Nanobody recognition of a MoaD/ThiS family protein

The surface covered by the nanobody, on a MoaD/ThiS family protein from Myxococcia, combined several kinds of structure. A helix presented leucines beside a glycine, whose lack of a side chain leaves the backbone open to close approach. Neighbouring strands offered a glutamate and an arginine among nonpolar residues, and loops supplied prolines and tryptophans.

Target sequence: MCWQTWRTILKVKASFFGPIKRPWPEQSRQLEVGEGCTVEQLLSGLGYSPQDMRRVAVVRNGKRASLGTGLEEGDDLRFVLLAGGG

Starting nanobody sequence: QVQLQESGGGLVQAGGSLRVSCAASGRTSSIKAMAWFRQAPGKEREFLAAMFSYGIRVYGDSVRGRFTISRDYAKNSVDLQLDGLRPEDTAVYYCAAGLKPFWGLGEEDFDYWGQGTQVTVSS

Structure prediction before any mutation:
């Protein structure tokens, strides 16, 4: 794993809903991330595989967001397991 | 195989600051997370802070705002800055490294541990 240099630290809140595997037992936690971090990089850094990421919807500040979305200071990120249905 | 060595502990007066450092050696490219815990006598090890890839950092509730985890690239270490110290912060401070990509933040979730460094806060 490569330890990255970052210049500015952003504070975001991450919440996990439904029967999604969580990186910790609490539903919600505040995280600090480096400027330029995307949703995908956050999930990857927390241990989610590409397959895991395809099963999750991300809602950023009340609006559906893509994995490529860049994070900003104060973001409220909600991760919800997508229902298999097809 | 990863070896962890803590340093920087000592005696400090209440309200003071101290910086503890964790140097990792061996197969460090396999490390997925570095964390700091502490253990006071008769208590379980308590999670303080962790650093993951991409600059992701997480803090335990009891120390948020007072302790800061960072990487020192010149020393190749992961450091914990301890500010606003109180007598109840007296403990052995442990560095831990995790090799697994998905885990919790409990003592059982980390694979390698340092020997610990004593921090003592006098009133």
């Amino acid at each position: 794993m490569c330890w990255q240099t970052w210049r500015t630290i952003l504070k975001v809140k991450a919440s996990f809903f439904g029967p999604i595997k969580r990186p910790w037992p609490e539903q919600s936690r505040q995280l600090e991330v480096g400027e330029g971090c995307t949703v995908e990089q956050l999930l990857s850094g927390l241990g989610y595989s590409p397959q895991d990421m395809r099963r999750v919807a991300v809602v950023r500040n009340g609006k559906r967001a893509s994995l490529g979305t860049g994070l900003e200071e104060g973001d409220d990120l909600r991760f919800v397991l997508l229902a298999g249905g097809g | 195989q990863v070896q962890l060595q803590e340093s920087g502990g000592g005696l400090v007066q209440a309200g003071g600051s101290l910086r503890v450092s964790c140097a990792a050696s061996g197969r460090t490219s396999s490390i997925k997370a570095m964390a700091w815990f502490r253990q006071a006598p008769g208590k379980e090890r308590e999670f303080l802070a962790a650093m993951f890839s991409y600059g992701i950092r997480v803090y335990g509730d009891s120390v948020r705002g007072r302790f800061t985890i960072s990487r020192d690239y010149a020393k190749n270490s992961v450091d914990l800055q301890l500010d606003g110290l109180r007598p109840e912060d007296t403990a052995v401070y442990y560095c831990a490294a995790g090799l697994k990509p998905f885990w919790g933040l409990g003592e059982e979730d980390f694979d390698y541990w340092g020997q610990g460094t004593q921090v003592t806060v006098s009133s």

Every structure and change in binding described here was computed, and none was measured. Residues are numbered sequentially along each chain, without an antibody numbering scheme.

At the start, the binder's second complementarity-determining loop (CDR2) lay across the helix and strands, while CDR3 met the target loop holding Pro23 and Trp24. Binder Ile31, Met34, Met51 and Arg71 gathered around target Trp3. Each trial edited the best design so far, called the baseline, and was compared with it.

1. K32Q+I56Y+R57K altered CDR1 and CDR2. Binder Lys32 had no steady partner, Ile56 rested on target Leu42 and Gly45, and Arg57 lay against target Ile9 while holding Glu32 through a salt bridge and a backbone hydrogen bond. Computed binding fell sharply, and the variant could not be placed reliably on the target. Tyrosine may have crowded the helix, or lysine may have replaced arginine poorly, but the trial did not separate the edits.

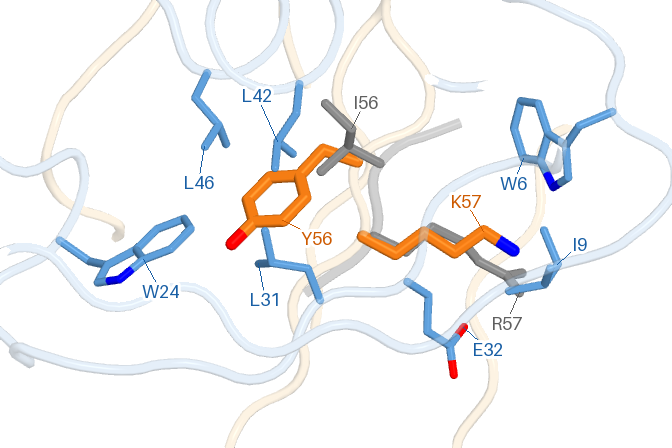
I56Y+R57K laid onto the earlier pose near target Ile9, Glu32 and Leu42, with old side chains gray, new ones orange and target residues blue. Throughout, dashed lines are the polar contacts of just the one model drawn; some don't hold up in repeat predictions, and the text doesn't count them.

2. In S53P+F102L, binder Ser53 had only grazed target Gly45, and Phe102 had rested on target Pro23. Computed binding went up, and the pair entered the baseline. Pro53 sat against Gly45, Leu102 lightly touched Pro23 and Leu46, and binder Trp103 gained target Tyr48. Binder Met51 and Arg71 left Trp3, and Tyr73 lost its hydrogen bond to target Gln4. Proline may have stiffened CDR2 against the helix, although either edit could have supplied the gain.

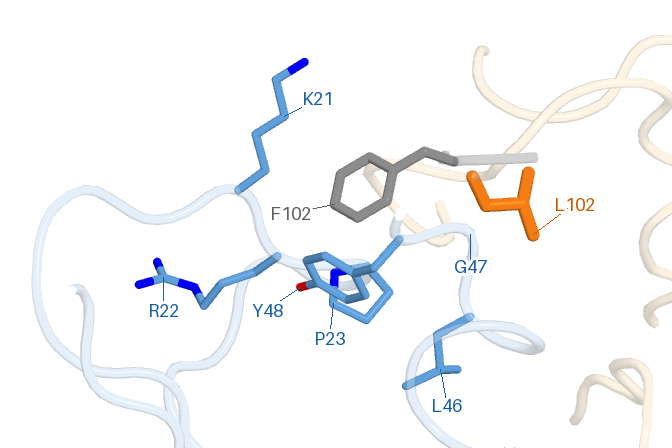
F102L beside target Pro23, Leu46 and Tyr48.

3. Y54K replaced a binder tyrosine that lay along Gln41, Ser44 and Gly45 of the target helix. The edit lowered computed binding. Lys54 kept Gly45 but otherwise turned to target Cys2 and Trp3, while binder Pro101 and Trp103 lost target Gly47 and Tyr48. A charged tip was perhaps a poor match for this largely uncharged patch.

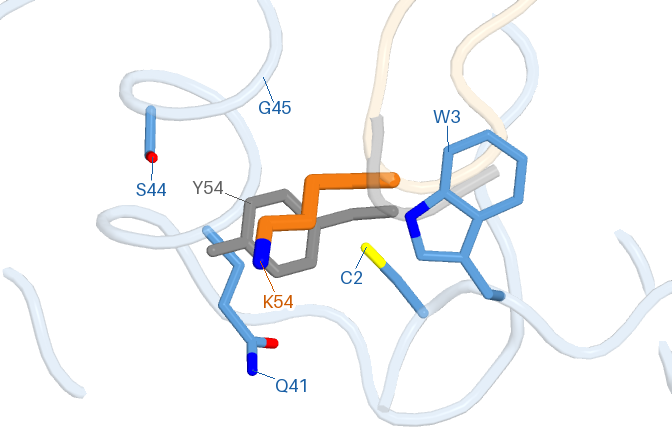
Y54K among target Cys2, Trp3, Gln41 and Gly45.

4. R57K+G98I+W103K changed binder Arg57, on target Ile9 and Glu32; Gly98, which had no steady contact; and Trp103, spread over target Lys21, Arg22 and Tyr48. Computed binding went down. Lys57 retained the backbone bond to Glu32 but lost Ile9, Ile98 found no partner, and Lys103 merely brushed Arg22. Other losses included the backbone bond from binder Gly104 to target Pro23. Contact thinned in both loops, so the cost could not be assigned to one edit.

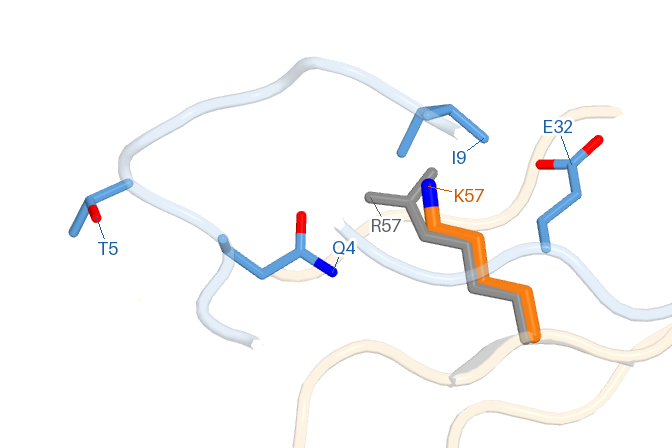
R57K beside target Ile9 and Glu32.

5. F52L+W103K+L105F edited binder Phe52, which lay on target Leu46; Trp103, on Lys21, Arg22 and Tyr48; and Leu105, on Trp24. Computed binding rose, and all three edits were carried forward. Phe105 reached both Trp24 and Arg29, whereas Leu52 and Lys103 made only light contacts and binder Pro101 lost target Gly47. An aromatic ring suits a site flanked by tryptophan and arginine, since both offer flat faces, but its share of the gain was not isolated.

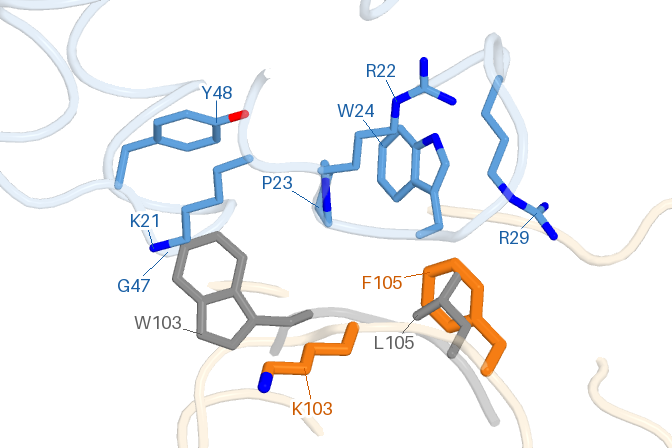
W103K+L105F near target Arg22, Trp24, Arg29 and Tyr48.

6. K103F put a ring where binder Lys103 had skimmed the target loop from Arg22 to Pro25. The result was a drop in computed binding. Phe103 settled against target Lys21, Arg22, Pro23 and Tyr48, and binder Pro101 regained Gly47, but the nanobody shifted and its Phe105 lost Arg29. The added local packing apparently came at the expense of the fit elsewhere.

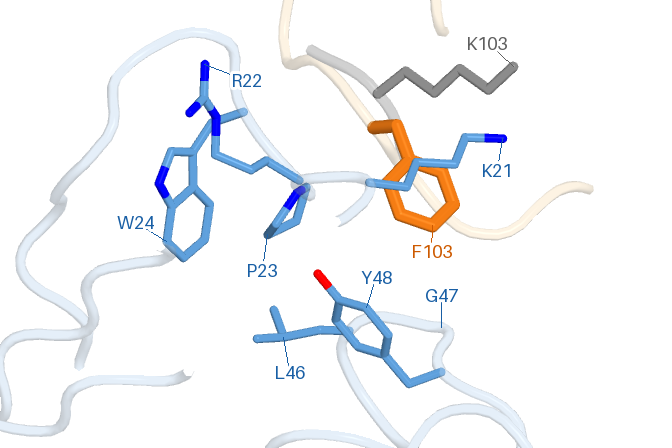
K103F among target Lys21, Arg22, Pro23 and Tyr48.

7. P53H+K103M replaced binder Pro53, seated on target Gly45, and Lys103, in light contact with the Pro23 loop. Computed binding went down steeply. His53 only grazed Gly45, and Met103 only grazed Lys21 and Pro23. The binder moved again, its Tyr73 meeting target Trp3 as Phe105 left Arg29. The loss of proline's compact seat on the helix may have contributed.

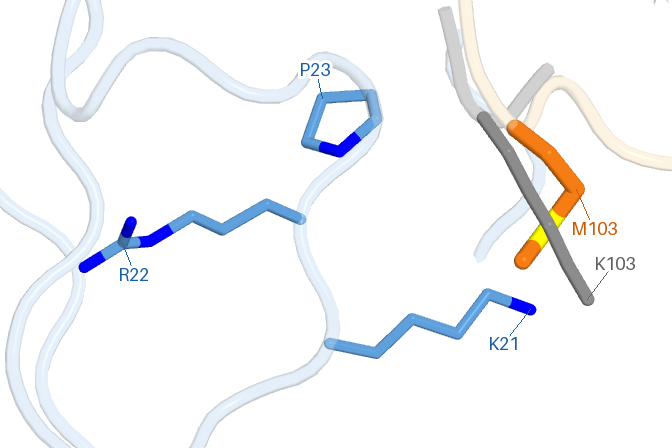
K103M beside target Lys21, Arg22 and Pro23.

8. Y54M exchanged the binder tyrosine on target Gln41, Ser44 and Gly45 for methionine. This raised computed binding, and Met54 joined the baseline. It kept Gln41 and Gly45 and traded Ser44 for Cys2, while binder Ile56 gained target Leu46. A flexible, nonpolar chain probably let CDR2 settle more closely on the helix. Lysine had also reached Cys2, but it carried a charge and gave up Gln41.

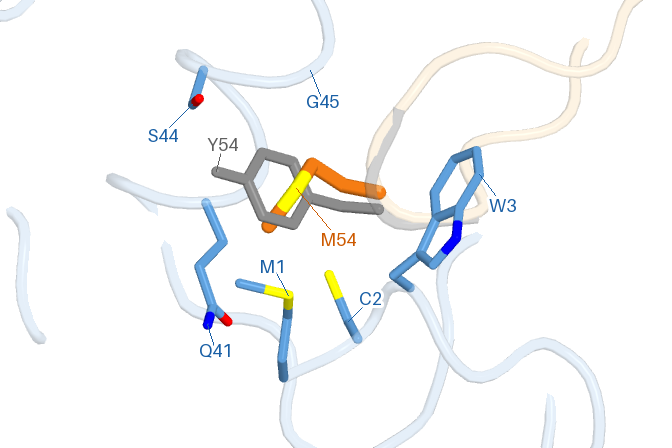
Y54M among target Cys2, Gln41, Ser44 and Gly45.

9. P53L+M54G+K103E altered binder Pro53, on target Gly45; Met54, on Cys2, Gln41 and Gly45; and Lys103, whose backbone in this baseline bonded to that of target Pro23. A large fall in computed binding followed. Leu53 still met Gly45, but Gly54 had no steady contact, Glu103 only skimmed the target loop, and binder Leu102 lost Pro23. Stripping away the methionine side chain was one plausible cost among several.

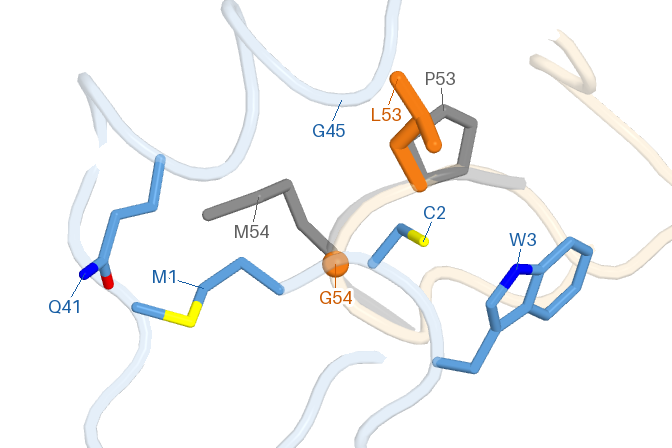
P53L+M54G near target Cys2, Gln41 and Gly45.

10. R57K was made alone, at the binder arginine that lay against target Ile9 and Glu32 and shared a backbone hydrogen bond with the latter. Computed binding dropped far below the baseline, and no dependable model of the complex emerged. Because lysine preserves the positive charge, arginine's longer reach and flat guanidinium group were probably what mattered.

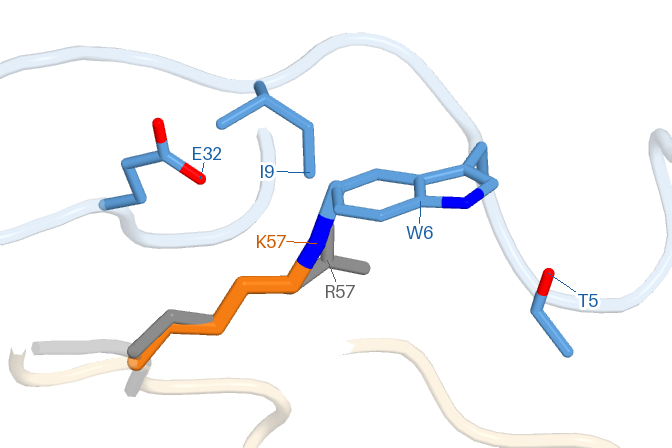
R57K near target Thr5, Trp6, Ile9 and Glu32.

11. G55V added a side chain to binder Gly55, which had made glancing contact with target Trp3 and Glu32. It sent computed binding sharply down and left the binder's placement uncertain. Glycine can adopt backbone angles that are difficult for the branched valine, so the edit may have distorted the CDR2 turn between Met54 and Ile56.

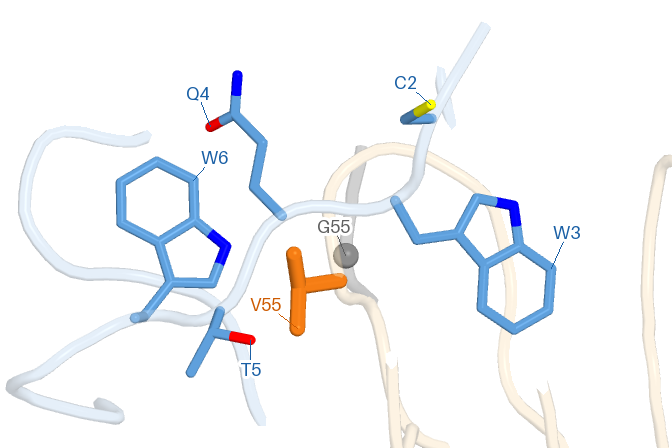
G55V beside the target segment from Cys2 to Trp6.

12. M54I+L102V+K103M changed binder Met54, on target Cys2, Gln41 and Gly45, together with Leu102 and Lys103, which met target Pro23 through packing and a backbone bond, respectively. Computed binding fell by a wide margin. Ile54 lost Cys2 and Val102 only brushed the target loop, although Met103 kept the backbone bond. The shorter, branched side chains at 54 and 102 may have lacked the necessary reach.

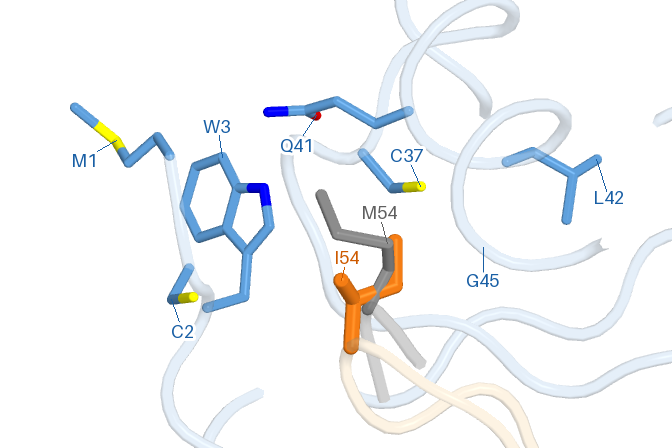
M54I among target Cys2, Gln41 and Gly45.

13. K100R swapped one positive side chain for another at binder Lys100, which had no lasting contact with the target. Computed binding stayed about level, and the baseline kept lysine. Arg100 found no partner either, consistent with a position outside the interface.

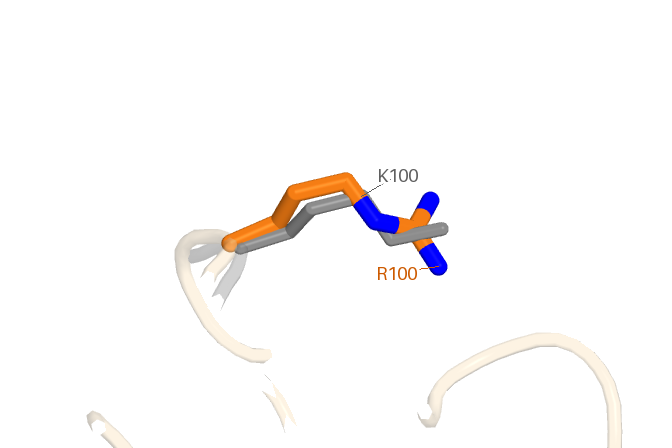
K100R, with no target residue close enough to be drawn.

14. L52N+Y59D+F105H replaced binder Leu52, lightly touching target Gly45 and Leu46; Tyr59, against Glu32; and Phe105, on Trp24 and Arg29. Computed binding went down heavily, with no reliable bound arrangement. All three edits made the binding face more polar, and Asp59 may also have been repelled by Glu32, but their separate effects remained unknown.

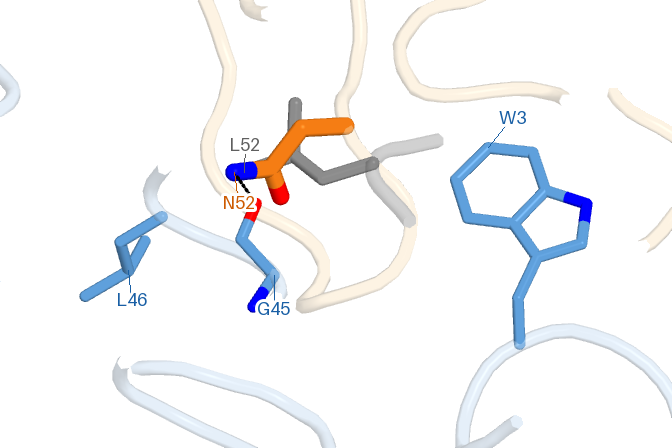
L52N near target Trp3, Gly45 and Leu46.

15. R57Y placed an aromatic ring where binder Arg57 met target Ile9 and Glu32. The loss in computed binding was large, and the complex could not be modelled with confidence. Tyrosine offers a flat group without the charge, and lysine the charge without the flat group, which suggested that this site favored both together.

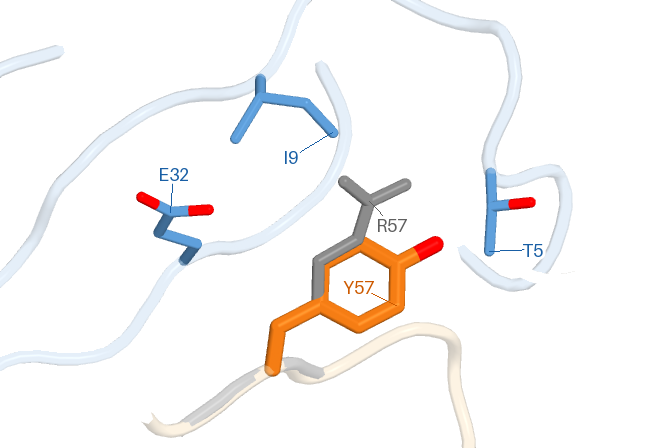
R57Y laid onto the earlier pose beside target Thr5, Ile9 and Glu32.

16. M54N+R57K edited binder Met54, on target Cys2, Gln41 and Gly45, and Arg57, on Ile9 and Glu32. Computed binding went far down, and the model gave no trustworthy contacts. R57K alone had done much the same, so little could be inferred about the asparagine.

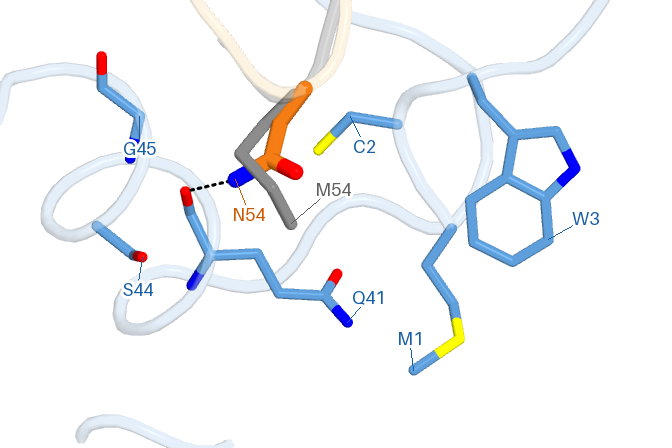
M54N among target Cys2, Gln41 and Gly45.

17. I56M changed the binder isoleucine nestled between target Leu31 on a strand and Leu42, Gly45 and Leu46 on the helix. Computed binding declined steeply, and the nanobody had no well-defined position. Methionine is also nonpolar, so this leucine-lined hollow probably selected for the compact, branched shape of isoleucine as well as its hydrophobicity.

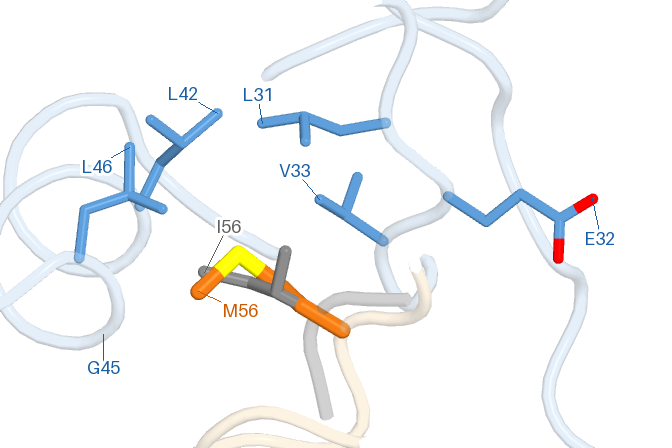
I56M among target Leu31, Leu42, Gly45 and Leu46.

18. M54N+G55D+F105L altered binder Met54, on target Cys2, Gln41 and Gly45; Gly55, grazing Trp3 and Glu32; and Phe105, on Trp24 and Arg29. Together the edits brought computed binding down. Asn54 hydrogen-bonded to the Gln41 backbone, Asp55 brushed Glu32 through Gly34, and Leu105 kept both partners. Binder Val58 and Pro101 gained Trp24 and Gly47, but Ile56 lost Leu46 and Leu102 lost Pro23. The new bond apparently did not repay the lost packing, and aspartate near Glu32 may have added repulsion.

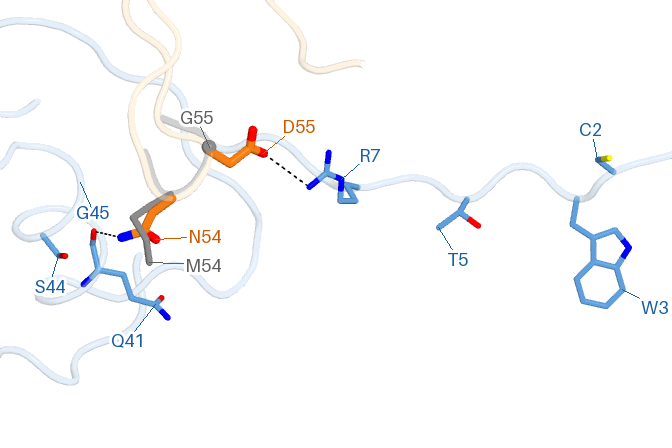
M54N+G55D near target Cys2, Trp3, Gln41 and Gly45.

19. P53V replaced the binder proline resting on target Gly45 with a side chain of similar size. Computed binding went down sharply. Val53 still lay against Gly45, so the contacts did not explain the result. Proline's restraint of the backbone was a possible reason, and would also fit the large losses in the variants carrying histidine or leucine here.

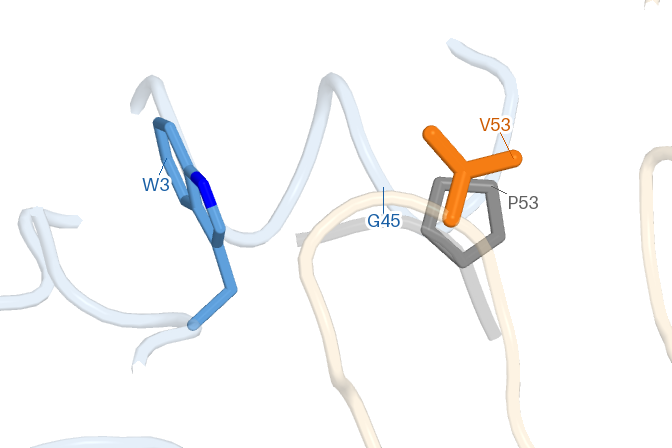
P53V beside target Trp3 and Gly45.

The best design was the baseline established in trial 8, which carried F52L+S53P+Y54M+F102L+W103K+L105F. Its computed binding was far above that of the starting nanobody, and its interface was predicted with confidence.

Final nanobody sequence: QVQLQESGGGLVQAGGSLRVSCAASGRTSSIKAMAWFRQAPGKEREFLAAMLPMGIRVYGDSVRGRFTISRDYAKNSVDLQLDGLRPEDTAVYYCAAGLKPLKGFGEEDFDYWGQGTQVTVSS

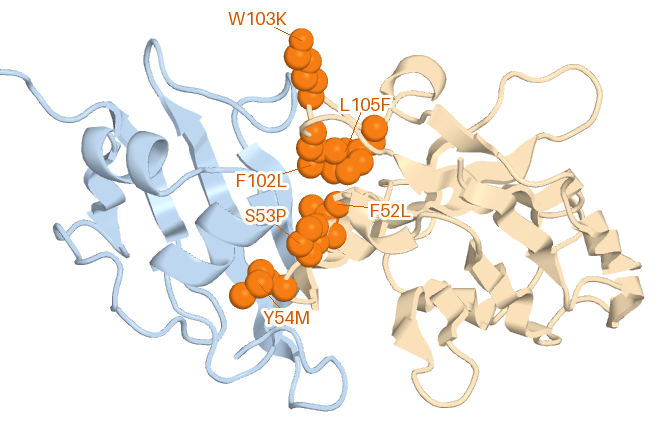
The whole final complex, with the target pale blue, the binder pale orange and the side chains that differ from the start as orange spheres.

Against this target, the predictions favored an interface carried chiefly by CDR2. On the helix side, they preferred proline at binder position 53 against target Gly45, a flexible nonpolar methionine at 54 reaching Cys2 and Gln41, glycine at 55, and a branched isoleucine at 56 among Leu31, Leu42 and Leu46. On the strands, they preferred arginine at 57 against Ile9 and Glu32, with binder Val58 and Tyr59 continuing the contact over Arg29 and Glu32.

In CDR3, the favored arrangement had Leu102 on target Pro23, the backbones of Lys103 and Gly104 bonded to that proline, and Phe105 against Trp24 and Arg29, although the side chains at 102 and 105 were never tested alone. The predictions argued against lysine at 54, phenylalanine at 103, and making 52, 59 and 105 more polar together. They also argued against seemingly mild exchanges in CDR2, where P53V, G55V, I56M and R57K each caused a large loss in computed binding on its own.